The target is acylphosphatase from Drosophila.

Target sequence: MKSPSVATQTEKSALRTHGTKKTNVLQRPEPAKVSVVENQTVVIKSCEFEVFGIVKDVSFRHYTLRRAQKLGVRGWCMNSENGTILGLIQGNPRSFEAMRLWLTYTGSPTSRIDKCVFGPTTELVEFTFEEFTIRM

Starting binder: QHSEAAIAALELKKEIIRLKEKKEHPREEMSELIEELVKLNDNGDDGELDKAIKKLKKIARKIRPIIYQLYQKEKQLQKALQQQQQQQQQQQ

The two are predicted to dock like this:
């Protein structure tokens, strides 16, 4: 995520004093950040999830990792002690929705998803994970 | 000489197989649309992305009742198998 978190990165990312808040080579003026505006106040959605069914020993976590990587979704997943898959996903609204649909209805090729429960959705101005990982 | 529980379990197993087959085509459609959405996300075409999400939601509405039926039939099957086991023990 490069968005200058709006928290703004002003955080200095240290990138510079020229223009201050700009980087040397990245100083291209964000022309209007096209994305303009109105629609950019909410950038990243985040929620936890739990997948129930026959999801152990079917490579579910690795297919979840691969799908998340393709969608630009970050977070983590793991096997639970109860035989479910637990995790957390963060992504832009479209990738987030696609990932939720994949977790609910598609999954790994040999899995059988009985249901997927999602926790509350939080809206963030930036990612809080650097990638998607599988936890033990 | 089959018990009623054994007959019910057999019928439930057949229905579960049928429901899994019924779910497979929409599941494949969804997987294909998600791959298309990945390509569109790289290209940044917002109109096509929104259209793809709408299609995914329509497919999800088709799949959801099938998943619910599968869950209910599998619960019924477990109950029938338990009854079948109990009936066989009484006949032994």
């Amino acid at each position: 995520m490069k968005s200058p978190s709006v928290a703004t990165q002003t955080e200095k990312s240290a990138l510079r004093t020229h223009g201050t808040k700009k980087t040397n080579v990245l100083q291209r003026p964000e022309p209007a950040k096209v994305s303009v505006v109105e629609n950019q106040t909410v950038v990243i959605k985040s929620c936890e999830f739990e997948v129930f069914g026959i999801v152990k020993d079917v490579s579910f976590r690795h297919y979840t990792l691969r799908r998340a990587q393709k969608l630009g979704v970050r977070g983590w997943c793991m096997n639970s002690e109860n035989g479910t898959i637990l995790g957390l996903i963060q992504g832009n609204p479209r990738s987030f929705e696609a990932m939720r649909l994949w977790l609910t209805y598609t999954g790994s090729p040999t899995s059988r998803i009985d249901k997927c429960v999602f926790g509350p959705t939080t809206e963030l101005v930036e990612f809080t994970f650097e990638e998607f990982t599988i936890r033990m | 000489q089959h018990s009623e529980a054994a007959i019910a379990a057999l019928e439930l197993k057949k229905e579960i197989i049928r429901l899994k087959e019924k779910k497979e085509h929409p599941r494949e459609e969804m997987s294909e649309l998600i791959e298309e959405l990945v390509k569109l996300n790289d290209n940044g075409d917002d109109g096509e992305l929104d259209k793809a999400i709408k299609k995914l939601k329509k497919i999800a509405r088709k799949i959801r009742p099938i998943i619910y039926q599968l869950y209910q039939k599998e619960k019924q099957l477990q109950k029938a198998l338990q009854q079948q086991q109990q009936q066989q023990q009484q006949q032994q």

Nothing here was measured: every structure and every effect on binding comes from a structure prediction model.

The first variant, K13→E/L37→F, was predicted to bind far better than the starting design. Both changes lay in the binder's first helix, where position 13 made no lasting target contact with either side chain. L37 had rested against the target's A98, whereas F37 also reached L71, R94 and S95. The larger ring probably filled this patch between target helices more fully, although the changes were not tested separately. This variant became the reference, the best design so far, on which further changes were made.

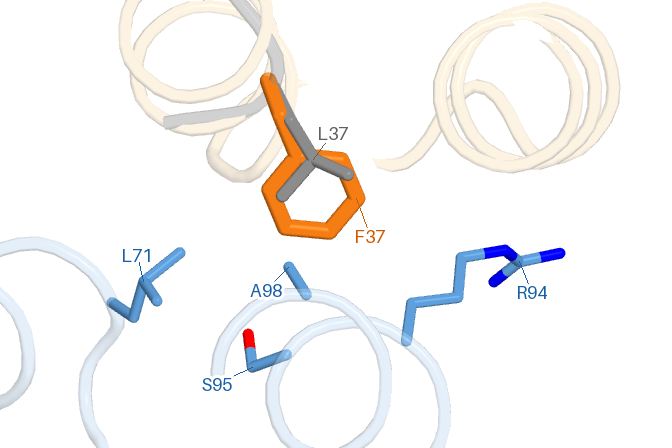
L37→F beside target residues L71, R94, S95 and A98, with the old side chain gray, the new one orange and the target blue. Each close-up shows one of several predicted models, with close polar atoms joined by dashes; some don't hold up in repeat predictions, and the text doesn't count them.

L56→I/R64→P, in the second helix, underperformed the reference in silico and was dropped. Position 56 still touched the target's L101, and position 64 its Y105, so the contacts did not explain the loss. Proline tends to disrupt helices and may have been responsible.

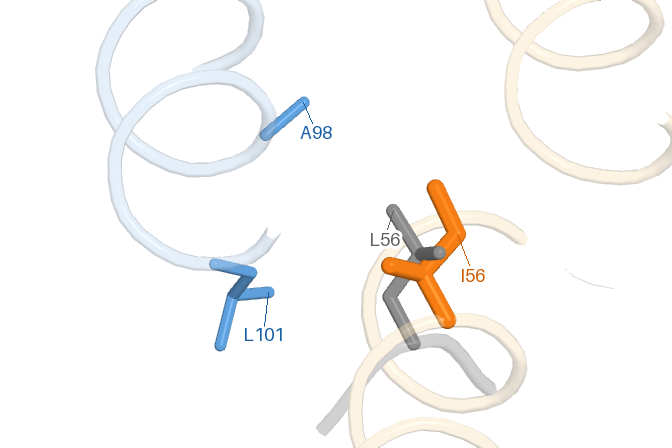
L56→I with target residues A98 and L101.

With F37→L/I63→S, predicted binding was much weaker. Leucine only grazed the target's A98, and the small, polar serine lost isoleucine's contact with the target's Y105. The binder's I34 picked up the target's L71, but that apparently could not make up for the nonpolar contact lost on both helices.

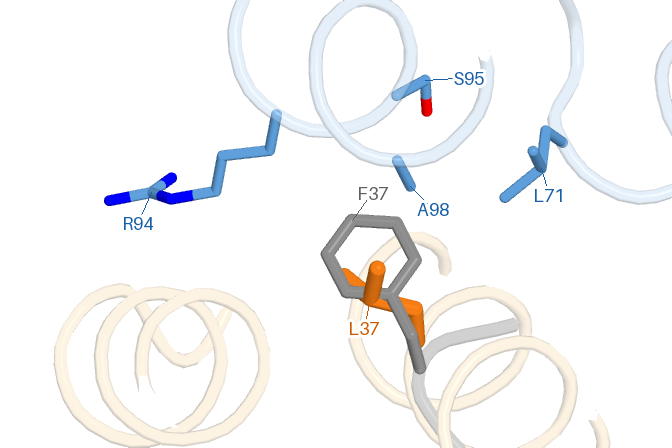
F37→L with target residues L71, R94, S95 and A98.

E74→L left predicted binding about the same. In the second helix, E74 had formed a salt bridge with R112 on a target strand, and leucine lay against that arginine instead. One interaction seemed to substitute for the other in this design, and the reference kept E74.

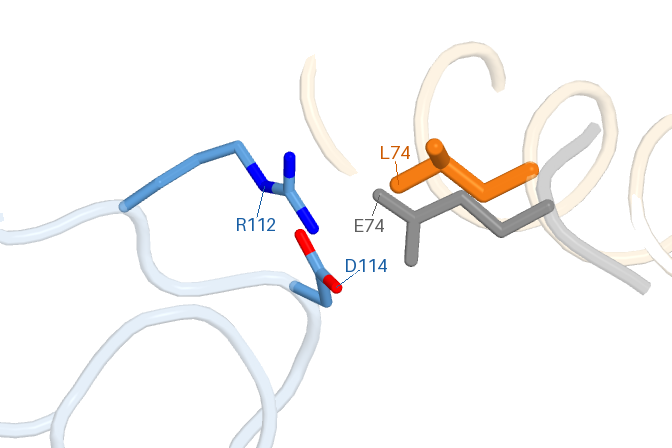
E74→L with target residues R112 and D114, the old binder laid onto the new pose.

F37→T was predicted to bind far worse. The model could no longer place the binder reliably, so no new contacts could be read. Threonine is short and polar, and presumably could not cover the target surface from L71 to A98 as the ring had. Made alone, this change showed how much the reference depended on F37.

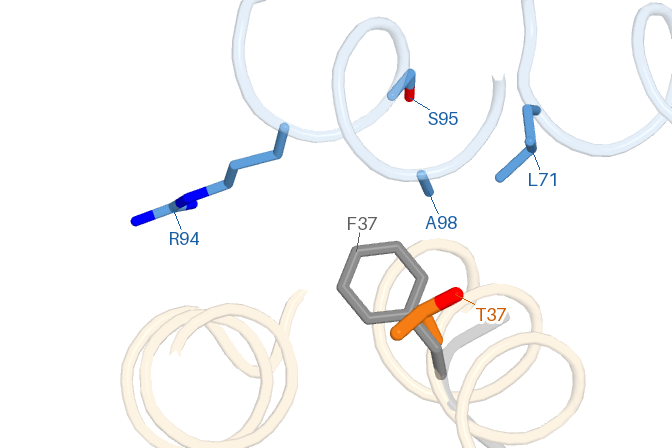
F37→T with target residues L71, R94, S95 and A98.

R27→E/E35→W, both in the first helix, underperformed by a wide margin in silico and left the binding mode uncertain. R27 had hydrogen-bonded to the target backbone at T106, S108 and P109, where a helix runs into a loop, and E35 had formed salt bridges with the target's R67 and K70. Glutamate cannot donate hydrogen bonds as arginine does, which offers one explanation, but the bulky tryptophan may also have contributed.

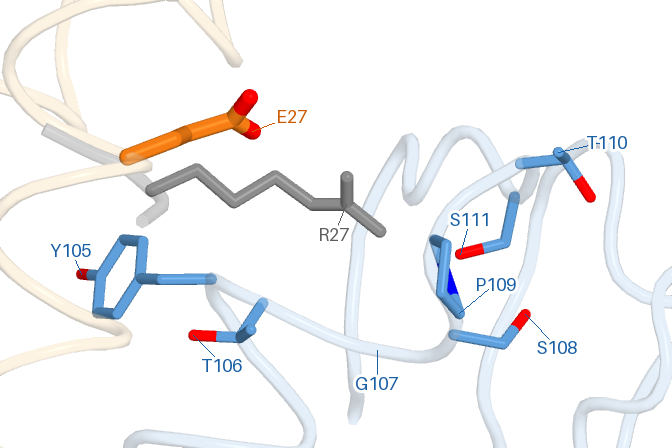
R27→E beside the target stretch from Y105 to S111.

Predicted binding was stronger with E35→K, which became the reference. The salt bridges to the target's R67 and K70 disappeared, and lysine merely brushed R67. Elsewhere, the binder's N41 and R64 gained hydrogen bonds to the target's S95 and Y105, respectively. A small shift in fit may have helped, but the local contacts did not explain the gain. Exposed salt bridges can evidently be dispensable.

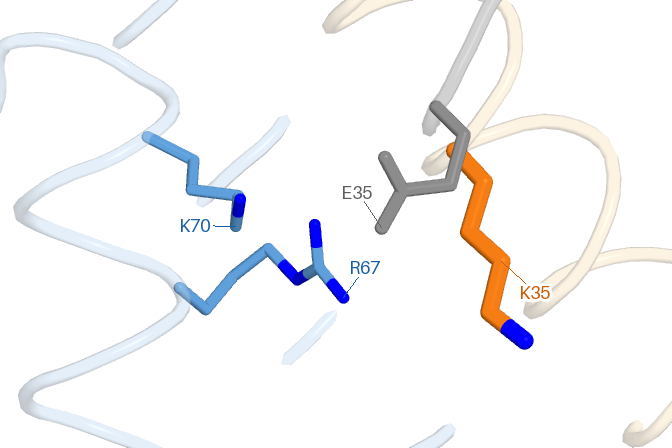
E35→K with target residues R67 and K70.

E74→L/Q78→R was predicted to bind worse and was not kept. In this reference E74 sat near the target's like-charged D114. Leucine removed that pairing and leaned on the target's R112, while position 78, farther along the helix, stayed out of contact. However, the binder's R27 lost its hydrogen bond to the target's P109 backbone, and its R64 traded a hydrogen bond with Y105 for simple contact. These indirect losses may have outweighed any relief from repulsion.

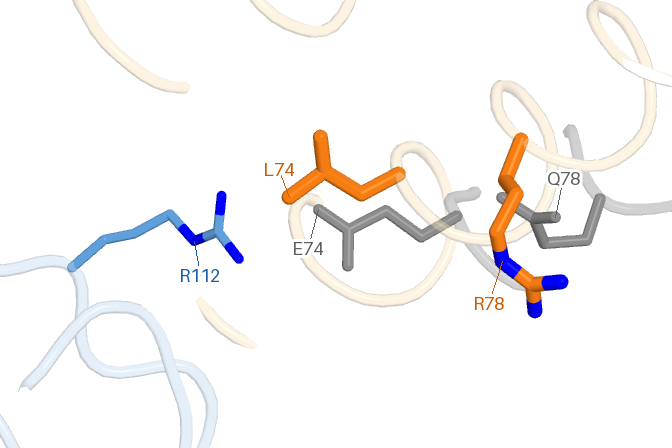
E74→L/Q78→R with target residue R112.

For F37→V/V38→R, predicted binding was far weaker, with no dependable placement of the binder. Valine lacked the reach of the ring, and arginine brought a positive charge to where V38 had nestled against the target's K70 and L71. Either change could have disturbed the fit.

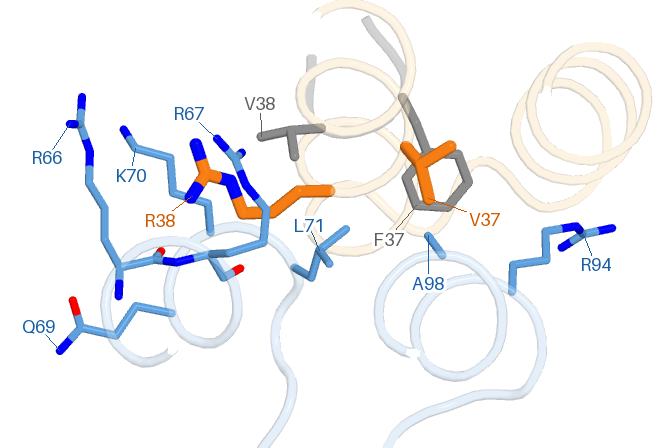
F37→V/V38→R laid onto the earlier design's pose, near target residues including R67, K70, L71, R94 and A98.

M30→F/Q78→R strongly underperformed in silico. In the first helix, M30 had lain against the target's L101 and Y105, whereas phenylalanine touched L101 and W102. The binder's I34 lost the target's W102, and its N41 lost the hydrogen bond to S95, despite some new contacts elsewhere. R78 again stayed clear of the target. A rigid ring may have fitted less well than flexible methionine, though M30→F was not tested alone.

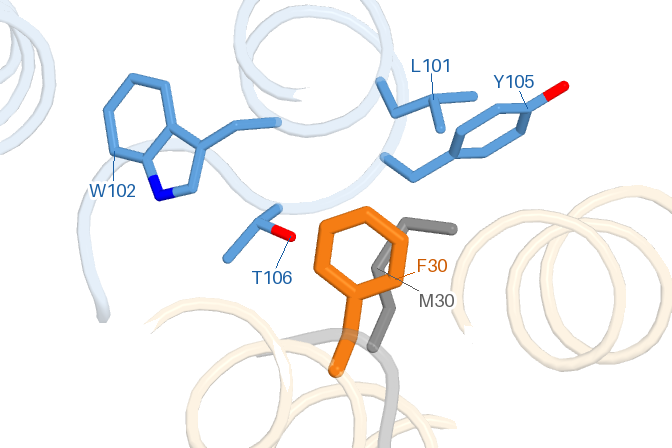
M30→F with target residues L101, W102, Y105 and T106.

F37→A/L56→E was predicted to bind much worse, and the model settled on no trustworthy complex. Alanine removed the ring, while glutamate put a charge where L56 had met the target's L101. Both plausibly undermined the nonpolar center of the interface.

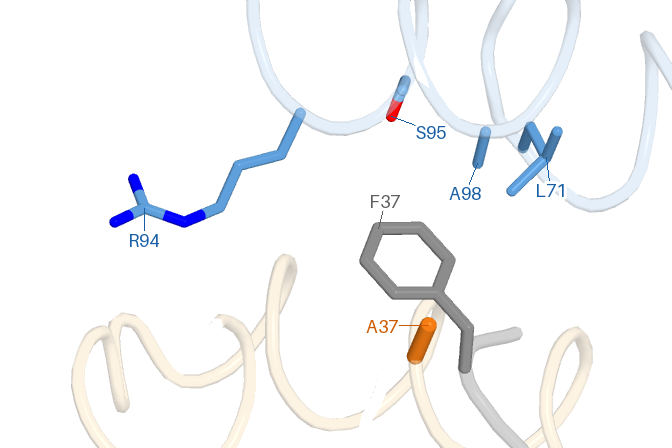
F37→A with target residues L71, R94, S95 and A98.

N41→M/K75→R outperformed the reference in silico and replaced it. One turn beyond F37, methionine gave up asparagine's hydrogen bond to the target's S95 and settled against its L71. Position 75 had no lasting target contact before or after. Elsewhere, the binder's R64 came to rest on the target's Y105, and its I53 lost touch with E97. Extra nonpolar cover for L71 was the likelier benefit, although the two changes were not separated.

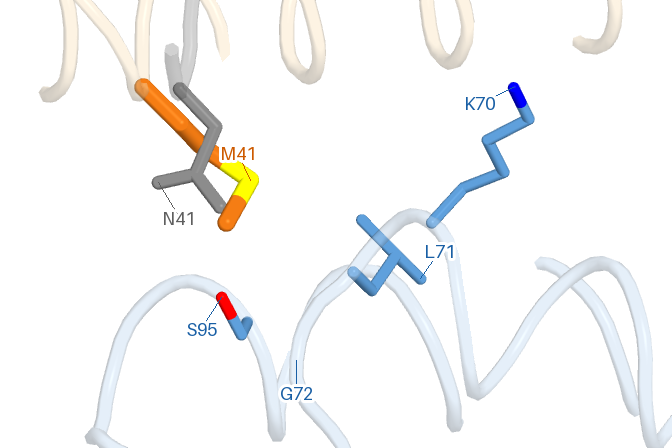
N41→M with target residues K70, L71, G72 and S95.

On this new reference, E74→L made predicted binding far weaker, and the binder's position became unreliable. E74 had formed a salt bridge with the target's R112 while lying near D114. Yet the same change had broken that bridge harmlessly in an earlier design, so the contacts alone did not explain the drop. A change tolerated in one sequence may not be tolerated in the next.

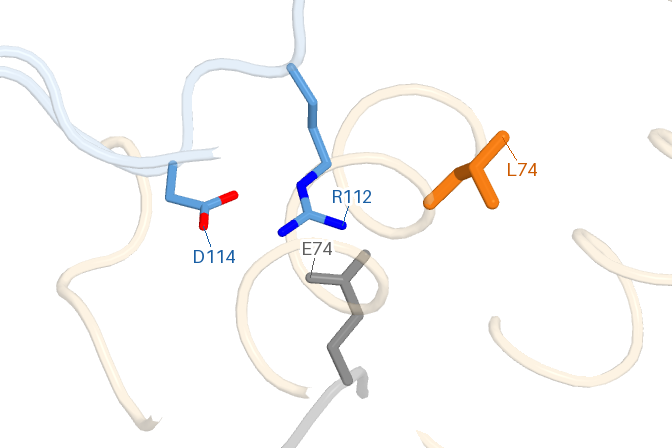
E74→L with target residues R112 and D114, the variant laid onto the earlier design's pose.

A80→T made no appreciable difference in silico and was not carried forward. Neither side chain, late in the second helix, engaged the target.

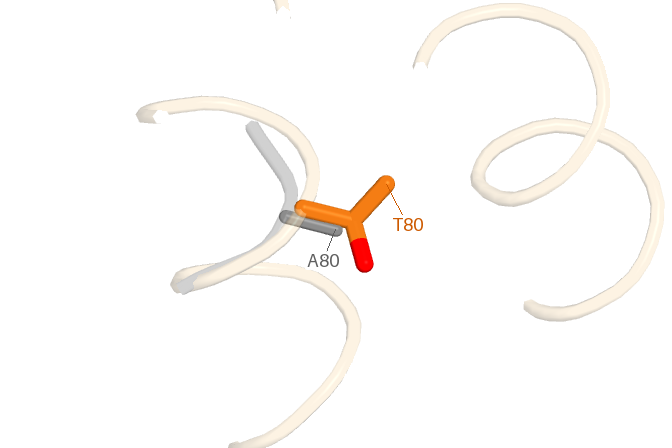
A80→T, with no target residue close enough to be drawn.

L49→D was predicted to bind far worse. Early in the second helix, L49 had lain along the target's R94, and aspartate kept that contact while adding a salt bridge. The binder's D46 no longer rested against R94, though its I53 gained the target's A98. With the binder's D46 and D50 already nearby, another acid may have crowded negative charge together while removing nonpolar cover from the arginine's stem.

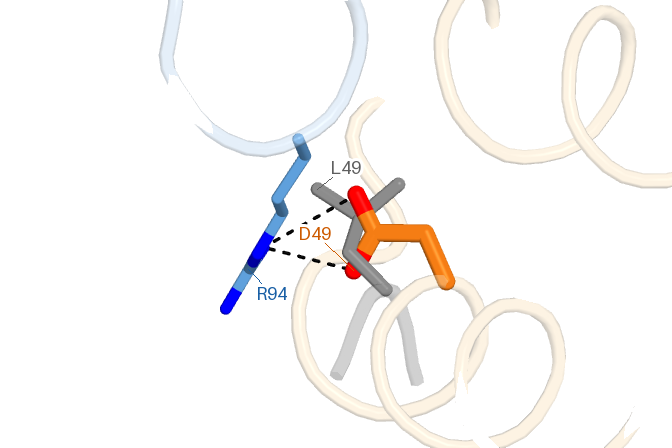
L49→D with target residue R94.

Repeated on the current reference, E74→L/Q78→R underperformed heavily in silico. The complex was too uncertain to interpret, as with E74→L alone, which suggested that losing the glutamate beside the target's R112 was enough to cause the drop.

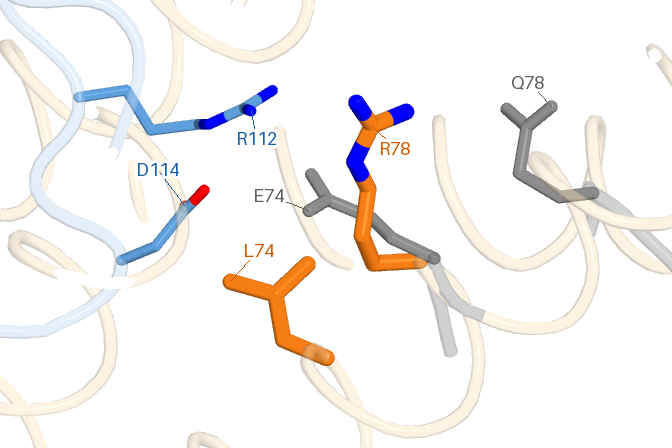
E74→L/Q78→R with target residues R112 and D114, the variant laid onto the earlier design's pose.

Q78→R alone left predicted binding essentially unchanged and was not kept. Neither residue held a contact with the target. This pointed to E74→L as the damaging half of the preceding pair.

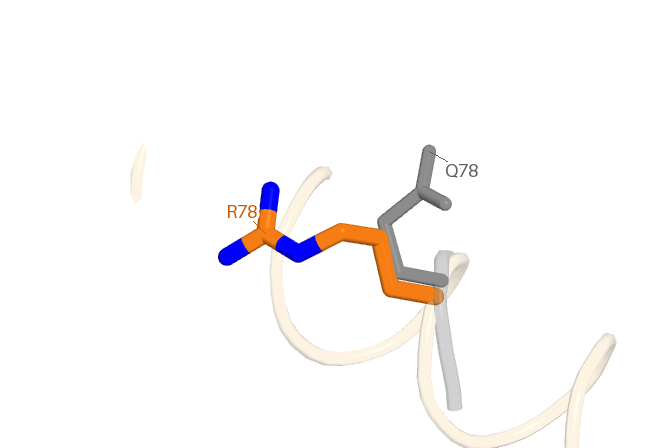
Q78→R, with the old binder laid onto the new pose and no target residue close enough to be drawn.

The best design overall carried K13→E/E35→K/L37→F/N41→M/K75→R. It was predicted to bind far better than the starting design, and its interface was modelled with confidence.

Final binder: QHSEAAIAALELEKEIIRLKEKKEHPREEMSELIKEFVKLMDNGDDGELDKAIKKLKKIARKIRPIIYQLYQKERQLQKALQQQQQQQQQQQ

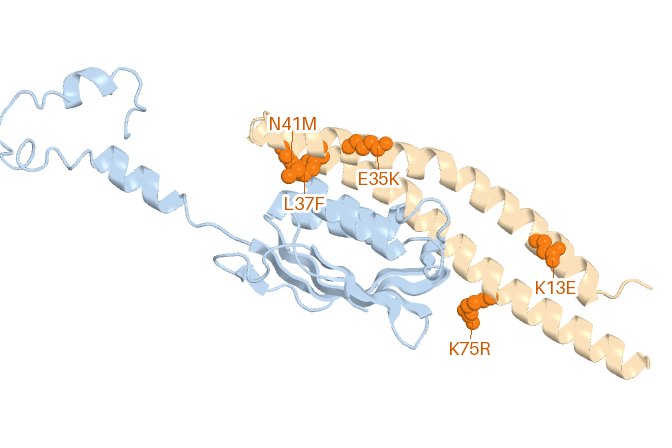
The final complex, with the target pale blue, the binder pale orange and the side chains that differ from the start as orange spheres.

Against this target, the predictions favored a closely fitted nonpolar center. The clearest preference was for a large aromatic side chain at binder position 37, spanning the target's L71, R94, S95 and A98, with V38 and M41 also covering L71. The binder's M30 and L56 met the target's L101, and its I63 lay against Y105, although these three positions were changed only alongside others.

Around that center, the favored design kept R27 donating hydrogen bonds to the target backbone around T106 to P109, and E74 pairing with the target's R112. The target's R94 was best served by nonpolar L49, with the binder's D46 and D50 supplying the charge. Binder position 35 did better with lysine than with glutamate, while the changes at 78 and 80 made little difference alone. The predictions argued against smaller residues at 37, an acid at 49 and leucine at 74 in the final sequence, and more tentatively against proline at 64, a ring at 30, or polar replacements at 38, 56 and 63.